Client: The target is a bacterial carbonic anhydrase: MLENAAHDMSYPPARGPVLLLSCMDPRLLDNTAMFMNHDNLENRYDQVIFAGASLGALGGGLPEYKHWKMTFFDHLAGAIELHRIEDVYILEHRHCGAYHKIFKVAAEFDDTPEGMAAEAELHLKYAQILTGEIEDWASARGVKLCVKSFLMDMRGTVSILQMPSGSNGSNGAPKLKKKSKKVKRT

The starting minibinder is: GKEYAVVVFYDPDDDKYIVIIFEKDEDDDGDEYDTSIYILDEDELKELLKDYPGSFYLNLEKR

Predicted starting complex, target first:
């Protein structure tokens, strides 16, 4: 059963308009639009744009950016009220300068597969934290939201970072990782 | 089952995909994921993803 779903299906489609959270990075504007159009969301999404995408929407964990998180959730509430969104897309991207330059998070990664893995792990971490906060926020209000997270590289390859809603809520969000690295070539 | 995330990057110089899989066994109460890294062509990637239902990638460069 599950094997057939994996090979023949992408993630479940959005049920209506989406709230898209993305980064301010201008290098990705065309690819972001093409990704949303591929998902049949042309002209069907609200946008919230923060430097650092998920990390920015979390305020970077820094007191001086706490109002960024408040602003994100105010916009989420507004998108629900105005447009009845039921889906949130979190679009992360590689080589995001905001991590280091704004939020002082170590985010310098070389171009080795291991460096790419460390970069992906960092985005997974913050996307999962924000997903959990969105789900807790929605639950406290009796609102059902489906949250999906994606990582885009600078050339437009996009991956889903998390399973669709219900697969990894706030229970067991990743923290510090014990790494067992295997590079496999076939 | 297990929790996982599959991340795919594309290297156009070699026409290969760098595939990173973060996974954790269902009965693992820890908060750390095992990480596996593969360098695959597209056919190998599609075969690997049969083991990871719900994973997704889109390569806009090759669309």
């Amino acid at each position: 059963m599950l094997e057939n779903a994996a090979h023949d299906m992408s993630y479940p489609p959005a049920r209506g308009p989406v709230l898209l959270l993305s980064c301010m990075d201008p290098r990705l504007l065309d690819n972001t639009a093409m990704f949303m159009n591929h998902d049949n969301l042309e002209n069907r999404y609200d946008q919230v744009i923060f430097a650092g995408a998920s990390l920015g929407a979390l305020g970077g964990g820094l007191p001086e950016y706490k109002h960024w998180k408040m602003t994100f959730f105010d916009h989420l509430a507004g998108a629900i009220e105005l447009h009845r969104i039921e889906d949130v897309y979190i679009l992360e991207h590689r080589h995001c300068g905001a991590y280091h330059k704004i939020f002082k998070v170590a985010a310098e990664f070389d171009d080795t597969p291991e460096g790419m893995a460390a970069e992906a792990e960092l985005h997974l971490k913050y996307a999962q934290i924000l997903t959990g906060e969105i789900e807790d926020w929605a639950s406290a209000r009796g609102v059902k939201l489906c949250v999906k997270s994606f990582l885009m590289d600078m050339r437009g390859t996009v991956s889903i970072l998390q399973m669709p809603s219900g697969s990894n809520g706030s229970n067991g969000a990743p923290k510090l990782k014990k790494k067992s690295k295997k590079v496999k070539r076939t | 089952g297990k929790e996982y995330a599959v991340v795919v990057f594309y290297d156009p110089d070699d026409d290969k995909y760098i595939v990173i899989i973060f996974e954790k066994d269902e009965d693992d109460d820890g908060d750390e994921y095992d990480t596996s890294i593969y360098i695959l062509d597209e056919d190998e990637l599609k075969e690997l993803l049969k083991d990871y239902p719900g994973s997704f990638y889109l390569n806009l460069e090759k669309r």

Consultant: All structures and binding effects here are computed, not measured, and could be mistaken.

Client: Is I37E with L60F predicted to raise, lower or preserve binding?

Consultant: Lower it. On strand 3, binder I37 contacts target P113, E114 and A117, with backbone hydrogen bonds to K182 and K184. Glutamate keeps only P113, perhaps repelled by E114. Binder loop residue 60 also loses its backbone bond to target G156. The starting design remains the parent, our best so far.

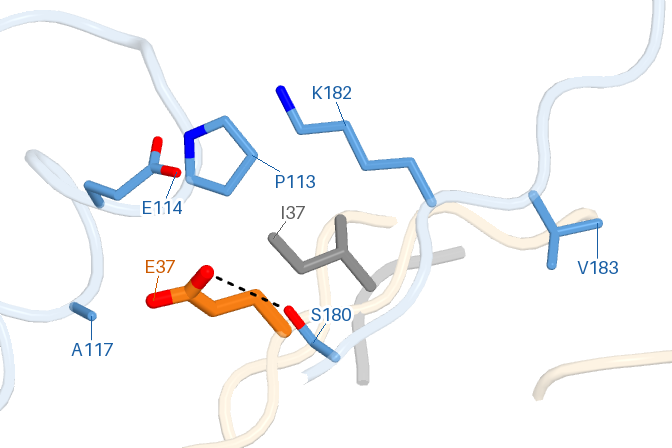
I37E near target P113, E114 and A117, with the old side chain gray, the new one orange and target residues blue. Here and below, any dashes link polar atoms that lie close in one sampled model; only those that persist from model to model count as bonds in the text.

Client: Does the candidate with F9G, Y52M and R63P look better or worse than the parent?

Consultant: Far worse, with no reliable binding arrangement predicted. Binder F9, on strand 1, lies against target R94, M116, A120, L151 and D153, and glycine would leave that space empty. This is the likeliest cause, since loop residues Y52 and R63 contribute little contact.

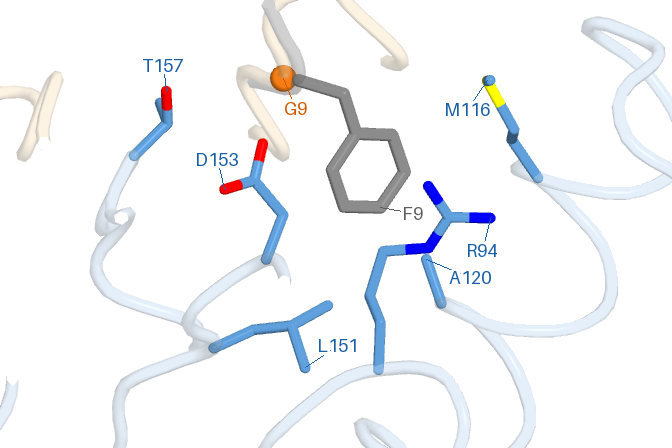
F9G laid onto the parent's pose, near target R94, M116 and L151.

Client: What do F56W and Y57F do to predicted affinity?

Consultant: Raise it, so this becomes the parent. On strand 4, tryptophan retains target Y11, F35, S159 and I160 and adds F150 and V158, suggesting that this largely hydrophobic patch welcomes a bigger ring. Binder F57 also sits closer against target S159, so either substitution could contribute.

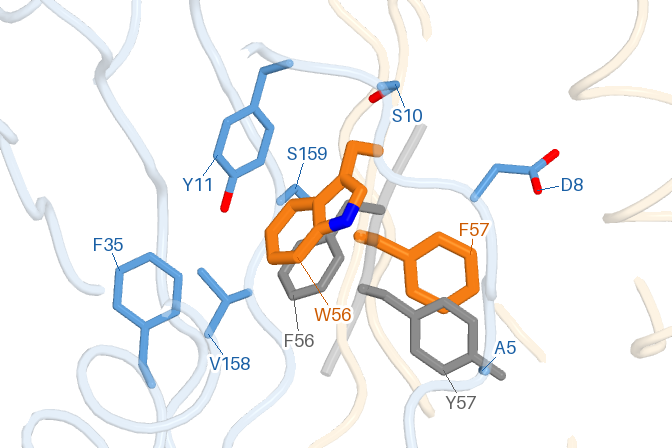
F56W and Y57F near target Y11, F35, V158 and S159.

Client: With V7L and F22M, would you expect a stronger or weaker binder?

Consultant: Much weaker. Binder L7, on strand 1, adds target L161 to its A120 contact, while M22, on strand 2, keeps A120, E121 and L124. The binder shifts, possibly because the new shapes fit differently, but the contacts alone don't explain the drop.

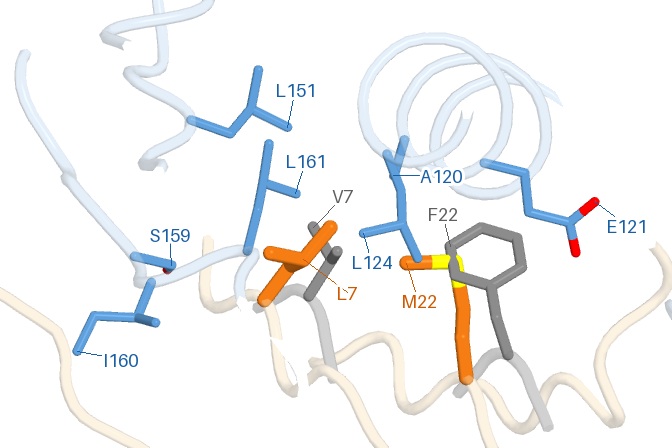
V7L and F22M near target A120, E121, L124 and L161.

Client: I20Q with Y38H would impair recognition of the target. True?

Consultant: True, severely so in the prediction, which finds no dependable placement. Binder I20, on strand 2, rests on target M116 and A117, a nonpolar surface probably unsuited to glutamine's amide. Y38 only grazes target K184, making it the lesser suspect.

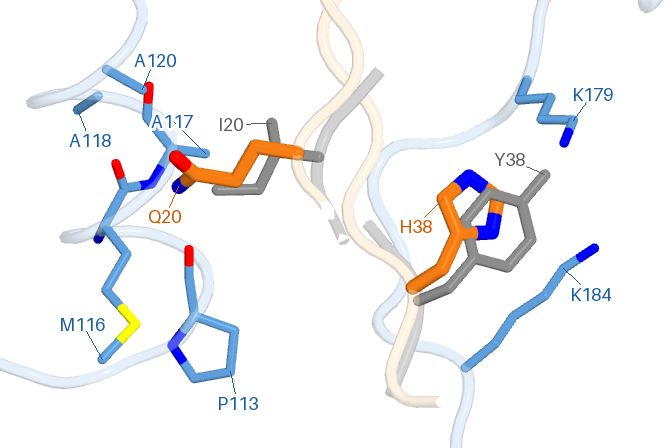
I20Q and Y38H laid onto the parent's pose, near target M116, A117 and K184.

Client: Is predicted binding enhanced by F9W with I39R?

Consultant: No, diminished. Binder W9 keeps phenylalanine's neighbors and adds target M152 and T157. However, position 39 on strand 3 loses hydrogen bonds to target K184 and T186 and pulls away from V183 and R185. Placing arginine beside this basic tail may outweigh any gain.

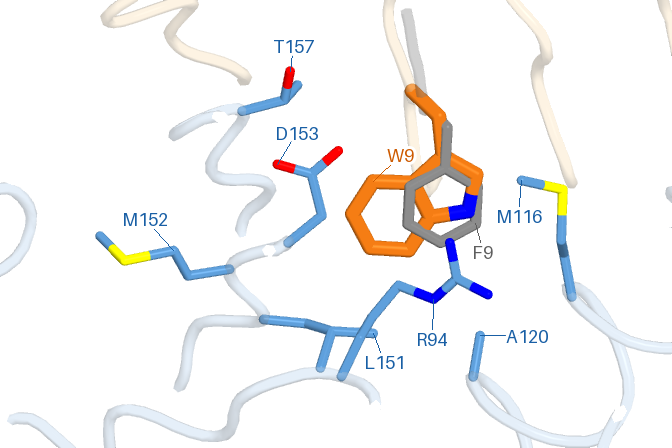
F9W near target R94, L151, M152 and T157.

Client: Should E3K, A5V and D31Y together raise, lower or preserve binding?

Consultant: Raise it, by the prediction, giving a new parent. The binder shifts, and on strand 1, K3 reaches target M163 while V5 extends beyond L124 to L161 and M163. Loop residue 31, previously without steady contact, now meets target K125, Q128 and I129. Covering more nonpolar surface plausibly helps.

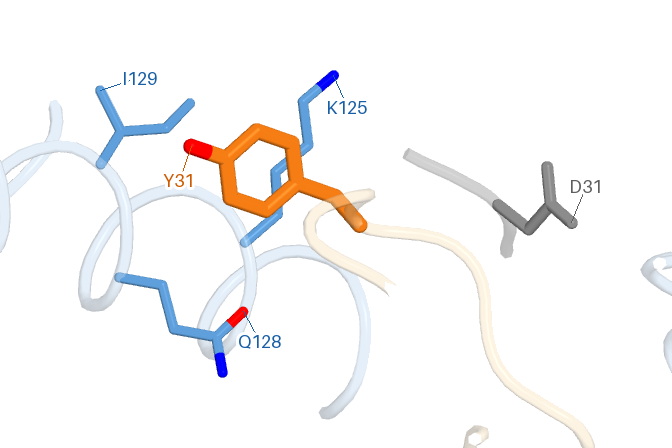
D31Y near target K125, Q128 and I129, with the old binder laid onto the new pose.

Client: Do D11Y and Y33K leave predicted binding better or worse?

Consultant: Far worse. Binder D11, on strand 1, gives up its salt bridge to target R155 for contacts with D111 and M116. Loop residue Y33 touches target E121, L124 and M163 and hydrogen-bonds to Q128, whereas lysine keeps only L124. The binder moves, and either loss could matter.

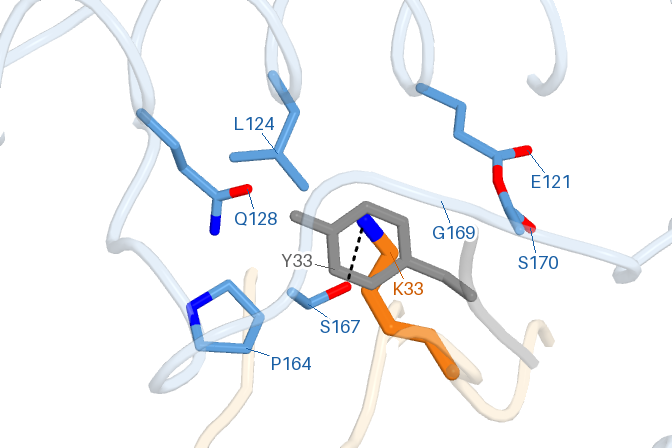
Y33K near target E121, L124 and Q128.

Client: How do S36T and E61G affect modelled affinity?

Consultant: They raise it, and both carry forward. Binder T36 settles against target K184, and neighboring T35 and I37 gain backbone bonds along target S180 to K182. Threonine favors strands, which may steady this pairing. Loop residue 61 loosens its contact with target R155, and its share is unclear.

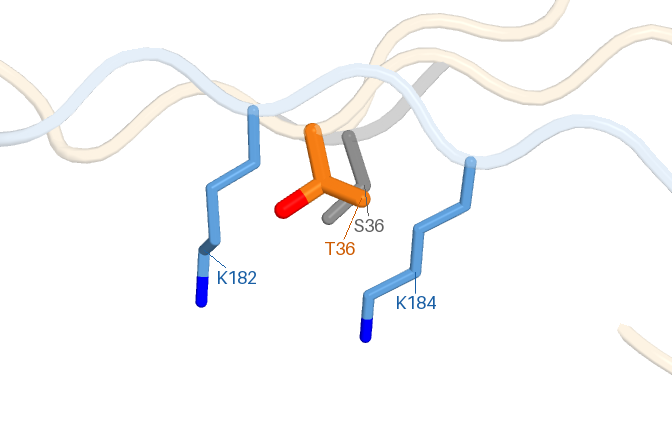
S36T near target K182 and K184.

Client: Would you expect G1A with K24M to bind more strongly or more weakly?

Consultant: More weakly. Binder position 1 has no steady contact either way, and position 24, on strand 2, touches target M163 as either residue. Binder Y31 slips off target K125 and I129, though the link to these substitutions is unclear.

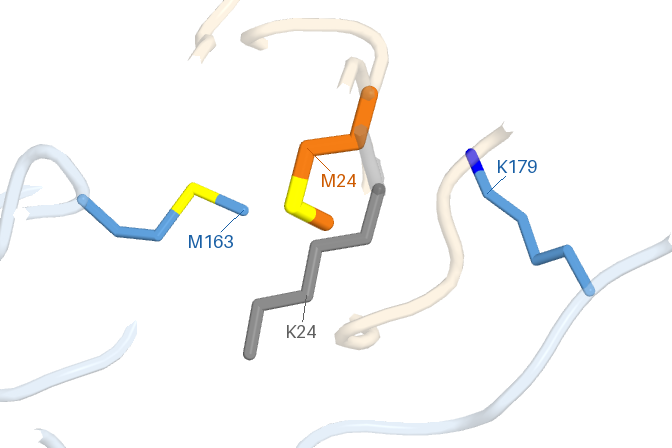
K24M near target M163 and K179.

Client: I18L with L49F would impair recognition. True?

Consultant: Not true; predicted recognition stays about level, and the parent stands. On strand 2, leucine covers target P113 and M116 as isoleucine does, a conservative exchange. Binder helix position 49 merely loses a faint contact with target N4.

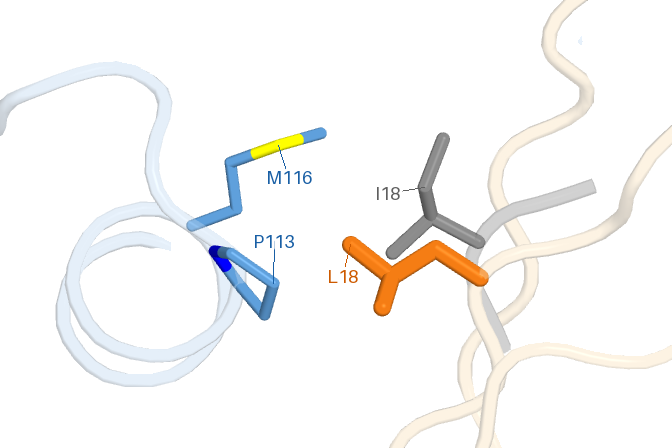
I18L near target P113 and M116.

Client: Do D13L and I18Q enhance predicted binding?

Consultant: No, they diminish it. Binder Q18 keeps both neighbors and hydrogen-bonds to the backbone of target P113, but burying a polar group may cost more than that returns. Loop residue 13 also loses its light contact with target R155.

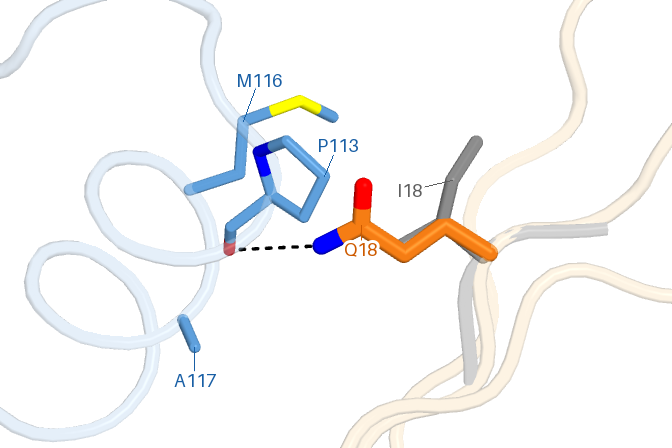
I18Q near target P113, M116 and A117.

Client: Are D25Q, T35L and Y52K predicted to raise, lower or preserve binding?

Consultant: Lower it sharply. Neutralizing binder D25, on strand 2, removes a salt bridge to target K177. L35 touches target A117 but forfeits threonine's hydrogen bonds to S180 and K181. Both changes probably loosen the hold on the tail, while position 52 stays clear of the target.

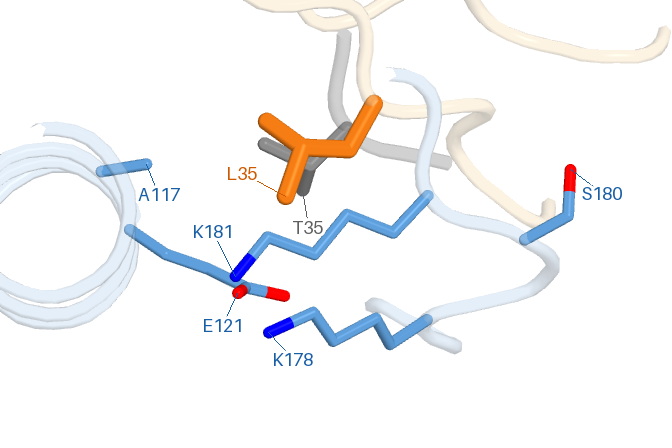
T35L near target A117, S180 and K181.

Client: Do Y4E, V5W and D34W look better or worse than the parent?

Consultant: Far worse, as modelled. Binder position 4 largely leaves target P164. W5 trades target L161 for Q128 and Q162, and may crowd binder K24 and Y33, which both lose target M163. On strand 3, W34 lacks aspartate's hydrogen bond to target S180.

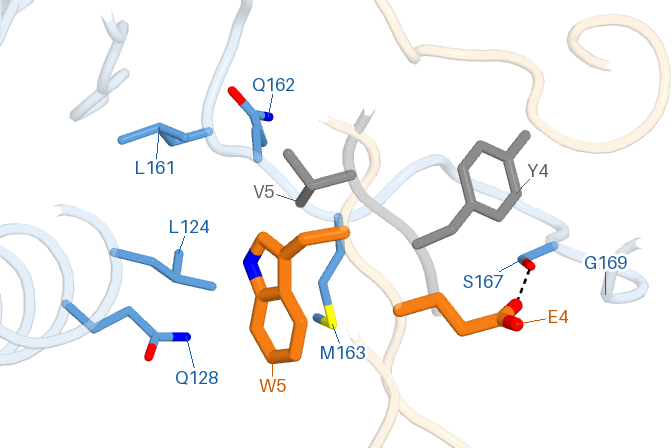
Y4E and V5W near target L124, Q128, L161 and M163.

Client: What do K3Y and F9M do to predicted affinity?

Consultant: Lower it. Binder Y3 keeps target M163 and adds a hydrogen bond to Q128, but binder V5 and K24 lose M163. M9 retains target R94 and M116 without reaching L151 or D153, suggesting that it fills the site less well than a ring.

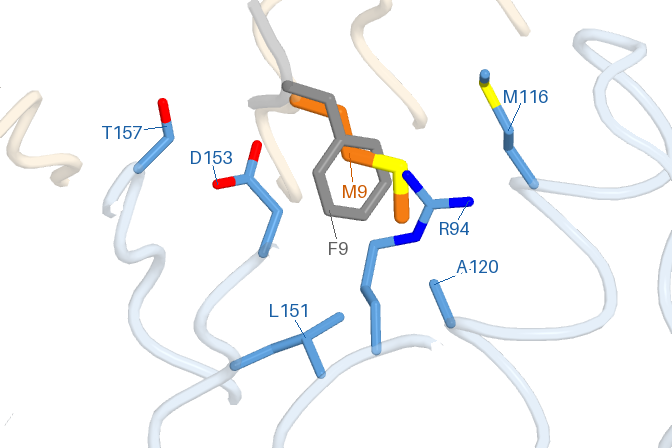
F9M near target R94, M116, L151 and D153.

Client: Would V5A, Y31D and F57Y give a stronger or weaker binder?

Consultant: Weaker, in the prediction. These reversions shift the binder: A5 keeps only target L124, D31 leaves K125, Q128 and I129, and Y57 loosens from N4 and S159. That supports the parent's residues as a group, without singling one out.

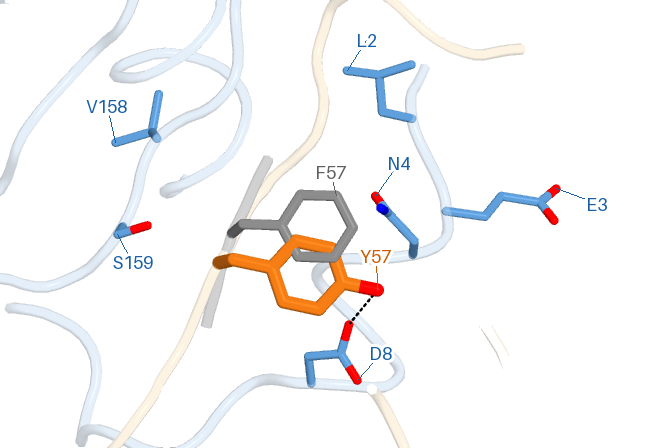
F57Y near target N4, V158 and S159.

Client: I39V with L60R would impair recognition. True?

Consultant: True, as predicted. Binder V39 exchanges target R185 for P113. L60 nestles among target M1, N31 and M34 and bonds to the G156 backbone, whereas arginine only brushes the area, perhaps because its charge suits neither the methionines nor nearby R155.

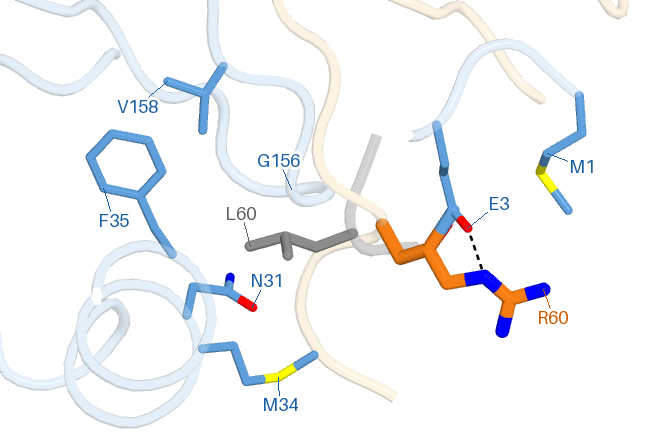
L60R near target M1, N31, M34 and G156.

Client: Which design is best overall?

Consultant: The one carrying E3K, A5V, D31Y, S36T, F56W, Y57F and E61G, predicted to bind far better than the start, with a confidently modelled interface: GKKYVVVVFYDPDDDKYIVIIFEKDEDDDGYEYDTTIYILDEDELKELLKDYPGSWFLNLGKR

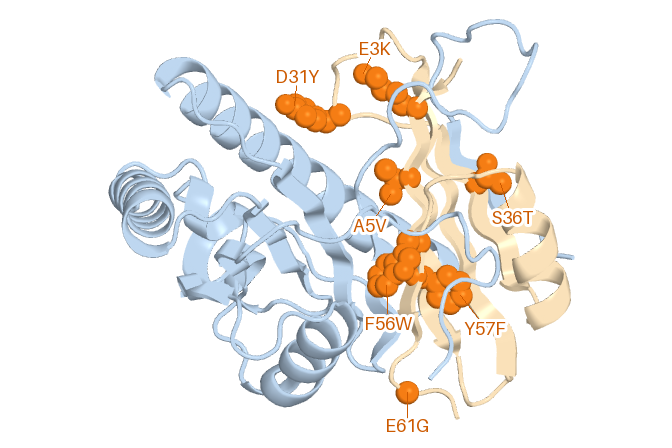
The final complex, with the target pale blue, the binder pale orange and side chains changed from the start as orange spheres.

Client: What does this target want from a binder?

Consultant: The predictions favor a hydrophobic sheet face, though every candidate combines substitutions, so individual roles are inferred. That means binder F9 against target L151 and M116, nonpolar residues at 18, 20 and 37 along P113 to A117, and V5, V7 and F22 around A120, L124 and L161. Binder tyrosines at 31 and 33 cover the area around target Q128.

They also favor backbone pairing on both sides. Binder W56 through L60 run along target G156 to I160, with a large aromatic at 56 and leucine at 60. Binder T35, T36 and I37 follow target S180 to K184. At the rim, acidic binder residues 11 and 25 meet target R155 and K177.

Avoid shrinking binder F9, putting polar or charged groups on the hydrophobic patches, overfilling position 5, or disrupting strand pairing. Extra contacts alone do not guarantee better predicted binding.